Interviewer: How does the starting design, a 66-residue minibinder, sit on its target, a GFA family protein from Rhizobium?

Target: MDDKSENSATRRLRGGCMCGAMTYEVADRFLYAINCHCSKCRRTTGSAFKPIAGVAPEDFSITTGKHRLFRHGDPDGIHDLHCQTCGALVYSWIAENGTVKVHVPMGTLIDPPSMKPSMHIFVASKAPWYEILDDLPQFDGFPT

Starting design: QIKFTEQQLNFYIDMQAYQMVEEIREERKKDKKKGKLSNKELYAMYLEARAYIEEDMRKKGLVKPQ

Predicted starting complex, target first:
Amino acid sequence: MDDKSENSATRRLRGGCMCGAMTYEVADRFLYAINCHCSKCRRTTGSAFKPIAGVAPEDFSITTGKHRLFRHGDPDGIHDLHCQTCGALVYSWIAENGTVKVHVPMGTLIDPPSMKPSMHIFVASKAPWYEILDDLPQFDGFPT
Amino acid sequence: QIKFTEQQLNFYIDMQAYQMVEEIREERKKDKKKGKLSNKELYAMYLEARAYIEEDMRKKGLVKPQ
């Protein structure tokens, strides 16, 4: 009598890189979503900011191309996973203080998430050519 | 003074708890007689910090009602 599909409100979102060699699936129950303006986020994406959705690792899985990832950063800590073929940043592994989270760059989601970014962080490093036009709270670094 | 939604609160608490645990870890490094904290110990400290910060924020009325 268990029917998981009828009792589960959590839908699965598809995402992936630019070329399709690397795809993932993630549960639509992100822990948070934020816009990060730090210099690392700007440089690794080539964008004015990185819209990041944080999720528990058990809610995220690679569906295609697991062996075609390029890793940049600390293998035992925080590192970025790029598609080896097209270079797109697909997700980040955040291992800190005995916990692990996956950060999904929201631009790689194919299916729209229910959660939207709720704040801007590291605005002290904001690109000088970009203007924030929304009403979200802004913090120079992490929220204080 | 900003009042946080539950999503904003969750991110704020996470970052503050991380910062508190990092400060303890850095202070512990200064004492060469003490060993490294295990991942289990770090996680326990993180959970305690989260609970403390959440209680404090709610008592101060810094969280929007649902």
């Amino acid at each position: 009598m268990d029917d998981k599909s009828e009792n589960s409100a959590t839908r699965r979102l598809r995402g992936g890189c630019m070329c399709g060699a690397m795809t993932y699936e993630v549960a639509d129950r992100f822990l948070y979503a934020i816009n990060c303006h730090c210099s690392k986020c700007r440089r690794t994406t080539g964008s004015a900011f990185k819209p990041i959705a944080g999720v528990a690792p058990e809610d995220f899985s690679i569906t295609t191309g697991k062996h075609r990832l390029f890793r940049h950063g600390d293998p035992d800590g925080i590192h970025d996973l790029h598609c080896q073929t097209c270079g797109a940043l697909v997700y980040s592994w955040i291992a800190e203080n005995g916990t692990v989270k996956v950060h999904v760059p929201m631009g790689t989601l194919i299916d729209p998430p229910s959660m939207k970014p709720s704040m801007h962080i590291f605005v002290a490093s904001k690109a000088p050519w970009y203007e924030i036009l929304d009403d979200l709270p802004q913090f120079d670094g992490f929220p204080t | 003074q900003i009042k946080f939604t539950e999503q904003q609160l969750n991110f704020y608490i996470d970052m503050q708890a991380y910062q508190m645990v990092e400060e303890i870890r850095e202070e512990r490094k200064k004492d060469k007689k003490k060993g490294k904290l295990s991942n289990k110990e770090l996680y326990a400290m993180y959970l305690e910090a989260r609970a403390y910060i959440e209680e404090d924020m709610r008592k101060k009325g810094l969280v929007k009602p649902q």

Designer: Its first helix lies across the target's strands and loops, with binder Phe11 against target Tyr32, Ile34, Met119, Ile121, Phe142 and Pro143, and binder Asp14 salt-bridged to target Lys101. The second helix rests on target Asn97, Gly98 and Thr99. All structures and binding effects here are computed predictions, not laboratory measurements.

Interviewer: What do the binder swaps Q8S and M15V do?

Designer: Together they are predicted to be harmful, leaving no reliable pose. In the first helix, Gln8 hydrogen-bonds to the backbone of target Ser118, and Met15 lies against target Phe142. Shorter side chains may not reach.

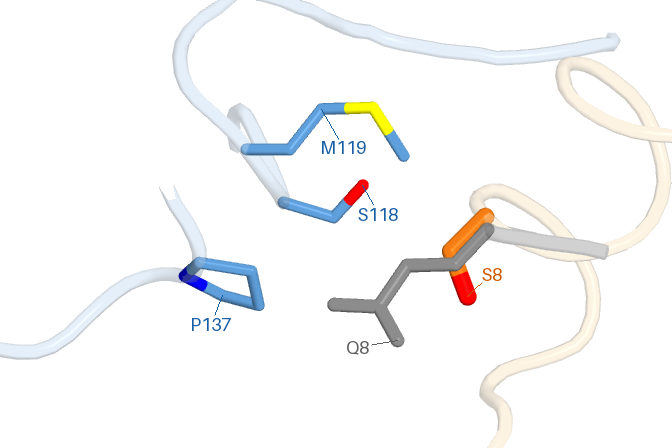
Q8S near target Ser118 and Met119, with the old side chain gray, the new orange and target residues blue. Here and below, any dashes link polar atoms that lie close in one sampled model; the text follows the consensus of the predictions, so the two can differ.

Interviewer: And Q8R with V21L?

Designer: The pair is predicted to be harmful, with placement uncertain. Arginine may suit target Ser118 and Met119 less than glutamine, or leucine may crowd target Asn97, which Val21 touches.

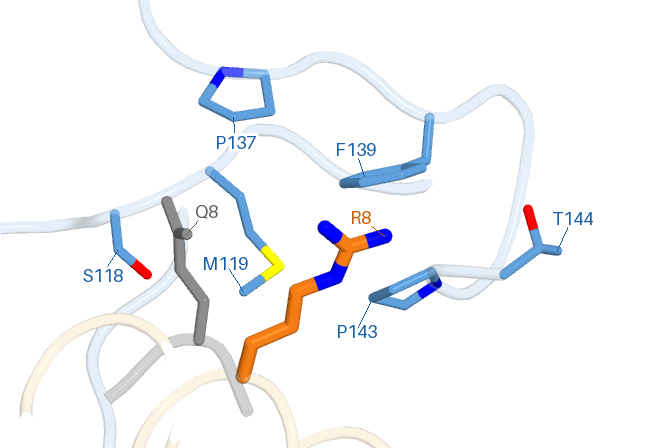
Q8R near target Ser118, Met119 and Pro137.

Interviewer: Q7S with Y43K?

Designer: The prediction is harmful, without a dependable pose. Gln7 hydrogen-bonds to target Ser118 and the backbones of Ala33 and Lys116, while the second helix's Tyr43 leans on target Thr99. Neither swap can be blamed alone.

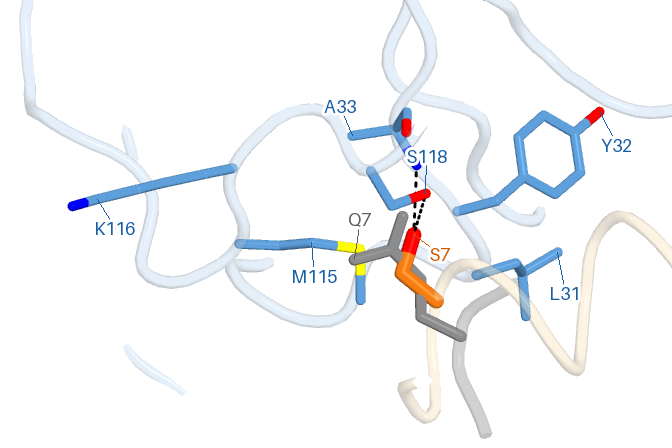
Q7S near target Ala33, Lys116 and Ser118.

Interviewer: How about Q7E and Y18R?

Designer: That design is predicted to be harmful and cannot be placed confidently. Glutamate lacks glutamine's hydrogen-bond donor, and arginine puts a long, charged chain where Tyr18 meets target Glu96 and Asn97.

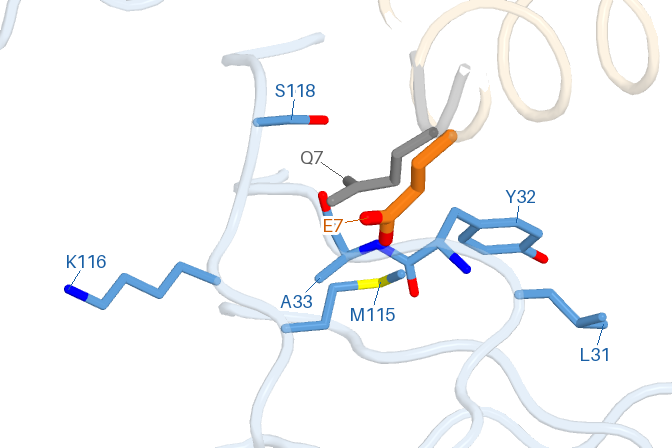
Q7E laid onto the earlier pose, near target Ala33, Lys116 and Ser118.

Interviewer: Q7L with Y43I?

Designer: These are predicted to be harmful, with no trustworthy pose. Leucine cannot make Gln7's side-chain hydrogen bonds, and isoleucine replaces the ring against target Thr99. Either could matter.

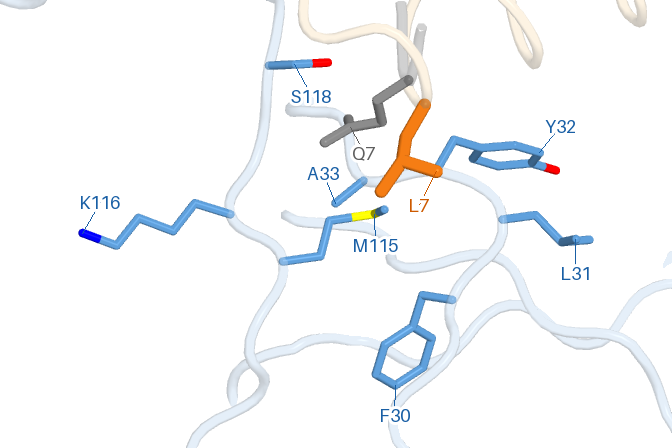
Q7L laid onto the earlier pose, near target Tyr32, Ala33 and Ser118.

Interviewer: What about N39H and Y43Q?

Designer: The combination is predicted to be harmful. Both alter the second helix where it meets target Gly98 and Thr99, but no clear pose remains to explain why.

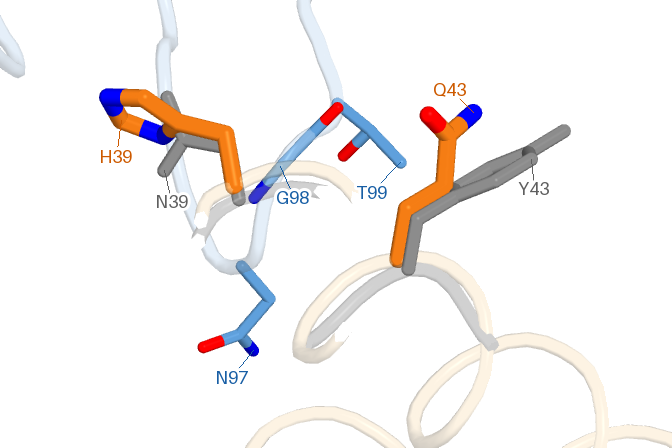
Y43Q and N39H laid onto the earlier pose, near target Asn97, Gly98 and Thr99.

Interviewer: And N39L alone?

Designer: It is predicted to be harmful, and placement becomes unreliable. Asn39 simply rests against target Gly98, which hardly explains the result.

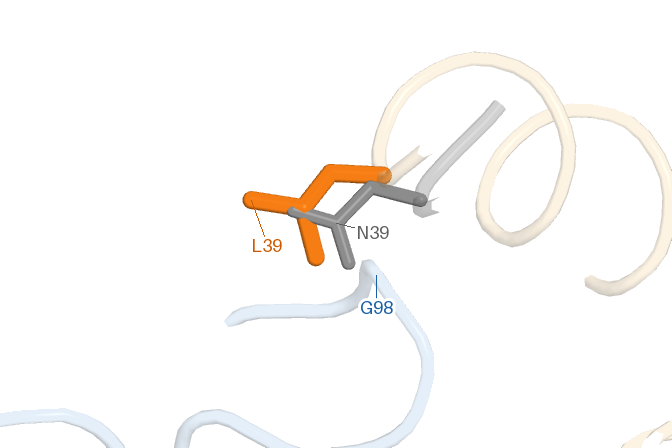
N39L near target Gly98.

Interviewer: Q16Y with V21N?

Designer: Harmful, the prediction says, with the pose unresolved. Gln16 hydrogen-bonds to the backbone of target Pro143, which tyrosine might miss, and asparagine makes Val21's contact with target Asn97 polar.

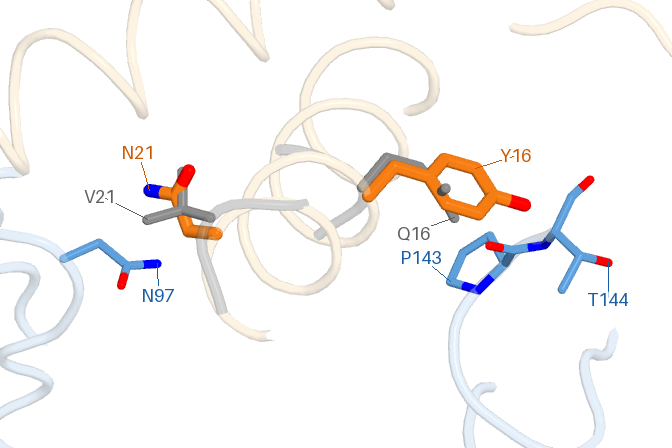
V21N and Q16Y laid onto the earlier pose, near target Asn97, Pro143 and Thr144.

Interviewer: What does Y18N do?

Designer: It is predicted to be very helpful, and this design becomes the incumbent. Tyr18 only pressed against target Glu96 and Asn97, whereas asparagine hydrogen-bonds to both, and its backbone also bonds to Asn97. A small amide seems to suit this polar edge. Elsewhere, binder Ile2 gains contact with target Pro137, though binder Asp14 comes near the like-charged Glu96.

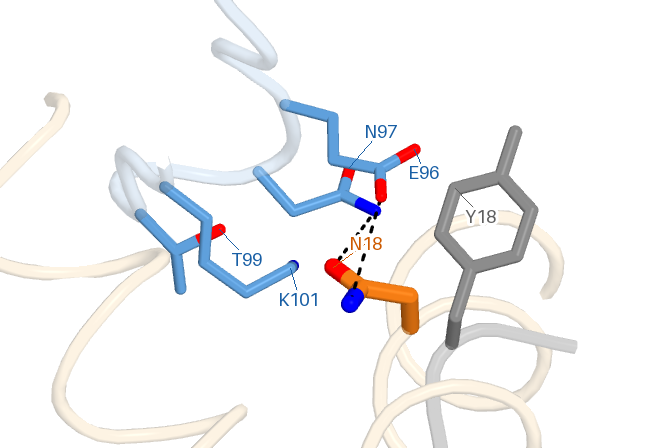
Y18N near target Glu96, Asn97 and Lys101.

Interviewer: Building on that, E22N with Y43K?

Designer: They are predicted to be helpful, and both carry forward. Glu22 only grazed target Asn97, but Asn22 hydrogen-bonds to it. Lys43 keeps tyrosine's contacts with target Gly98 and Thr99 and adds a backbone-to-backbone bond with Asn97. Binder Asn18 loses its bond to Glu96 and its backbone bond to Asn97, while Asp14's unfavorable closeness to Glu96 ends. The credit cannot be divided.

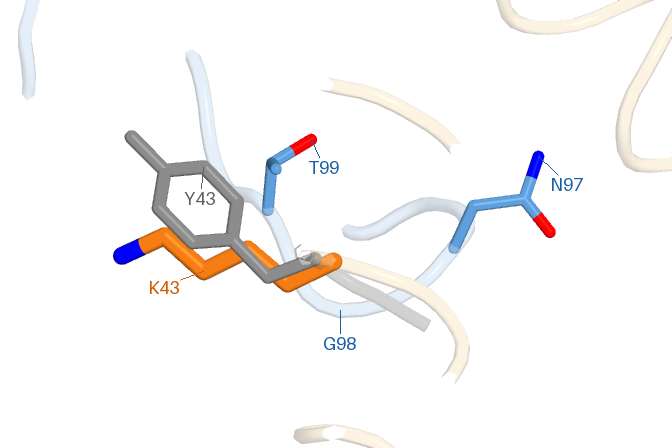
Y43K near target Asn97, Gly98 and Thr99.

Interviewer: F11Q and V21I?

Designer: This pair is predicted to be very harmful, and no credible pose survives. Isoleucine modestly enlarges Val21 beside target Asn97, while glutamine replaces Phe11's ring in a broad hydrophobic patch. I suspect the lost ring, though it is not isolated.

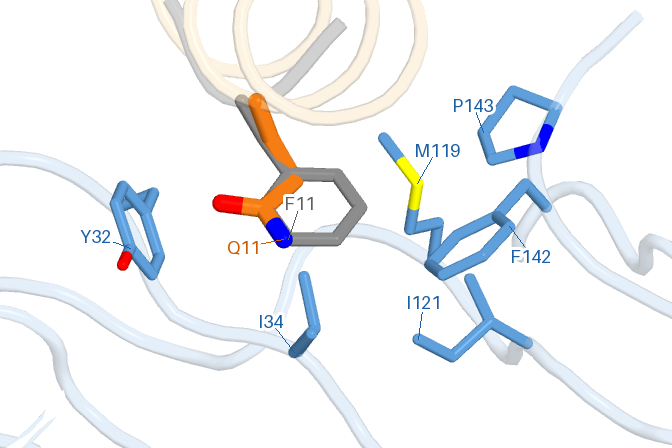
F11Q near target Tyr32, Ile34, Met119 and Ile121.

Interviewer: Q16H with N39L?

Designer: They are predicted to be harmless but no better, so the incumbent stays. Gln16 now scarcely reaches target Pro143, whereas histidine bonds to its backbone. Leu39 rests on target Gly98 as asparagine did, so its earlier penalty apparently depends on context.

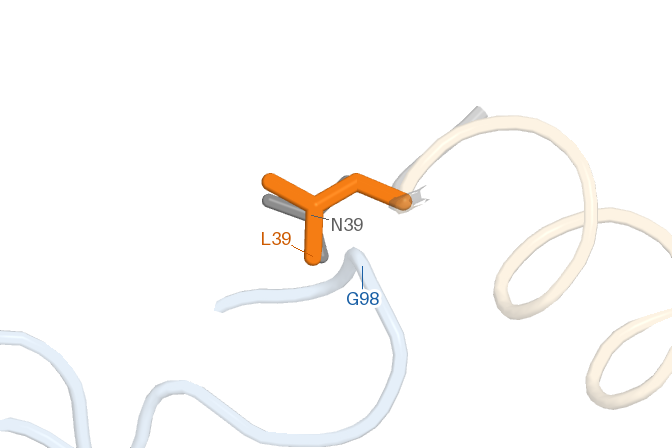
N39L near target Gly98.

Interviewer: Q19K and L62R?

Designer: That design is predicted to be helpful and takes over as incumbent. Position 19 has no lasting target contact before or after. Nor had Leu62, in the binder's tail, but the longer arginine hydrogen-bonds to the backbone of target Thr144. Binder Met15 also gains contact with target Pro143. Arginine offers the visible explanation, though Lys19 may contribute.

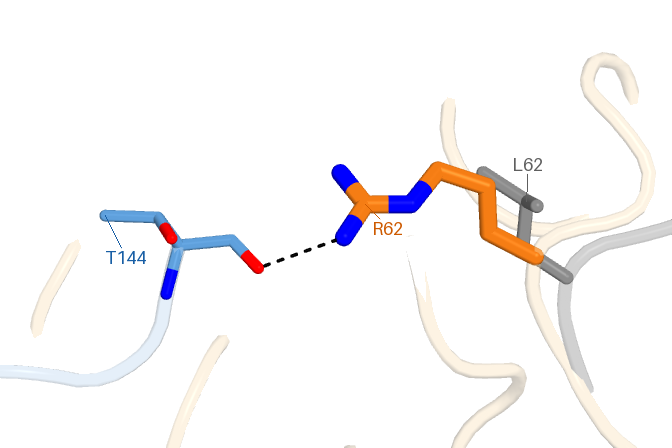
L62R near target Thr144.

Interviewer: Y12W with Y46F?

Designer: These are predicted to be harmful. Phe46 keeps tyrosine's contact with target Thr99. Trp12 bonds to the backbone of target Pro143 but loses Tyr12's contact with Thr144, and binder Arg62's bond there disappears. Although binder Gln7 gains a bond to target Ser118's backbone, the losses at Thr144 may count for more.

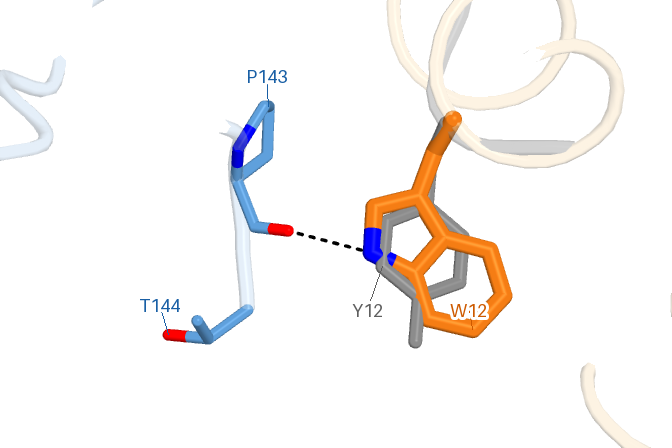
Y12W near target Pro143 and Thr144.

Interviewer: Q7S with N39L?

Designer: The outcome is predicted to be harmless, without displacing the incumbent. Ser7 keeps only the contact with target Met115, Leu39 still meets target Gly98, and binder Asn22 loses a bond to target Glu96. Gln7's hydrogen bonds seem dispensable in this background.

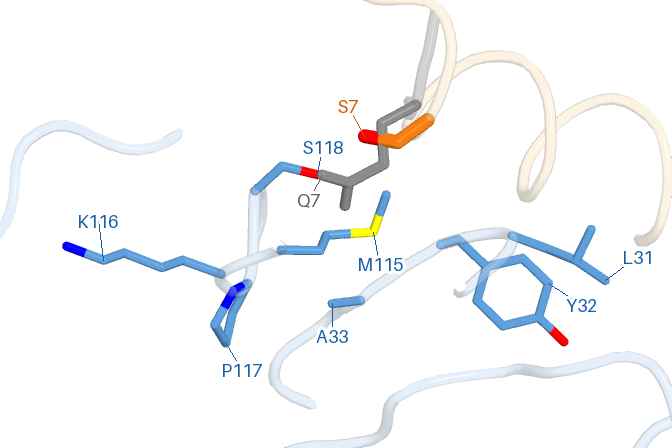
Q7S near target Met115, Lys116 and Ser118.

Interviewer: F4Y and Q16H?

Designer: Both together are predicted to be harmless, with no real gain, so neither is kept. Near the binder's N-terminus, Phe4 only brushes the target, while Tyr4 lies against target Phe139 and Pro143 and bonds to Thr144's backbone. His16 bonds to Pro143's backbone, but binder Met15 loses contact with that proline, perhaps offsetting the additions.

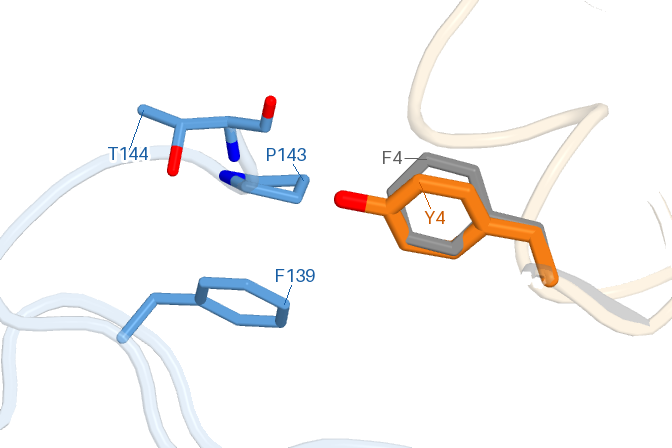
F4Y near target Phe139, Pro143 and Thr144.

Interviewer: Q7S with M15V?

Designer: Harmless is the prediction, and the incumbent stands. Ser7 again touches only target Met115, and Val15 keeps target Phe142 but loses Pro143. Both swaps appeared in harmful pairs earlier, so the rest of the interface may now compensate.

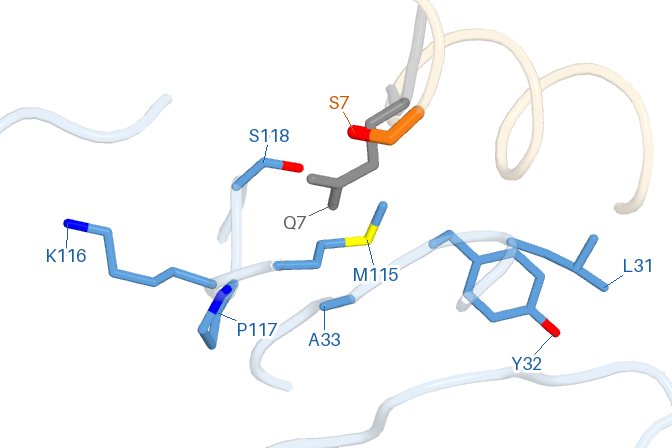
Q7S near target Tyr32, Met115 and Ser118.

Interviewer: Which design comes out best overall?

Designer: The one carrying Y18N, Q19K, E22N, Y43K and L62R, predicted to bind far better than the start, with a confidently modelled interface.

Final design: QIKFTEQQLNFYIDMQANKMVNEIREERKKDKKKGKLSNKELKAMYLEARAYIEEDMRKKGRVKPQ

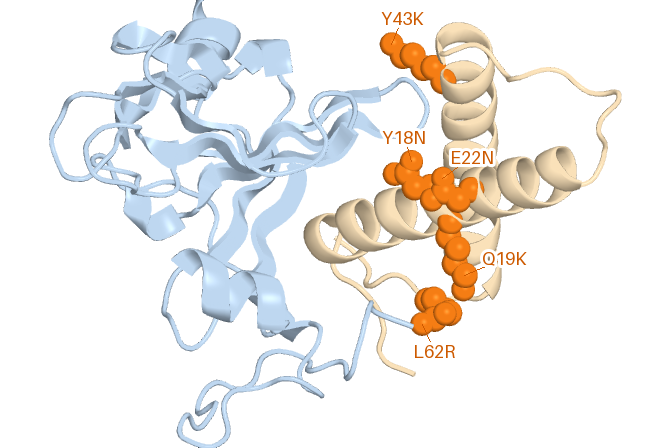
The final complex, target pale blue and binder pale orange, with side chains that differ from the start as orange spheres.

Interviewer: What does this target want from a binder?

Designer: The predictions favor an aromatic ring at binder position 11 for the hydrophobic patch around target Tyr32, Ile34 and Met119, flanked by binder Gln8, Tyr12 and Asp14, the last pairing with target Lys101. Around target Glu96 and Asn97 they favor small amides, most clearly binder Asn18, and also Asn22 paired with Lys43. Binder Arg62, introduced with Lys19, supplies a long donor for the backbone of target Thr144.

Binder positions 4, 7, 15, 16 and 39 tolerate some swaps once those residues are present. The predictions argue against a polar residue at 11, tryptophan at 12, and replacing Gln8 or Val21, though all that evidence comes from paired swaps. Extra hydrogen bonds alone do not guarantee better predicted binding.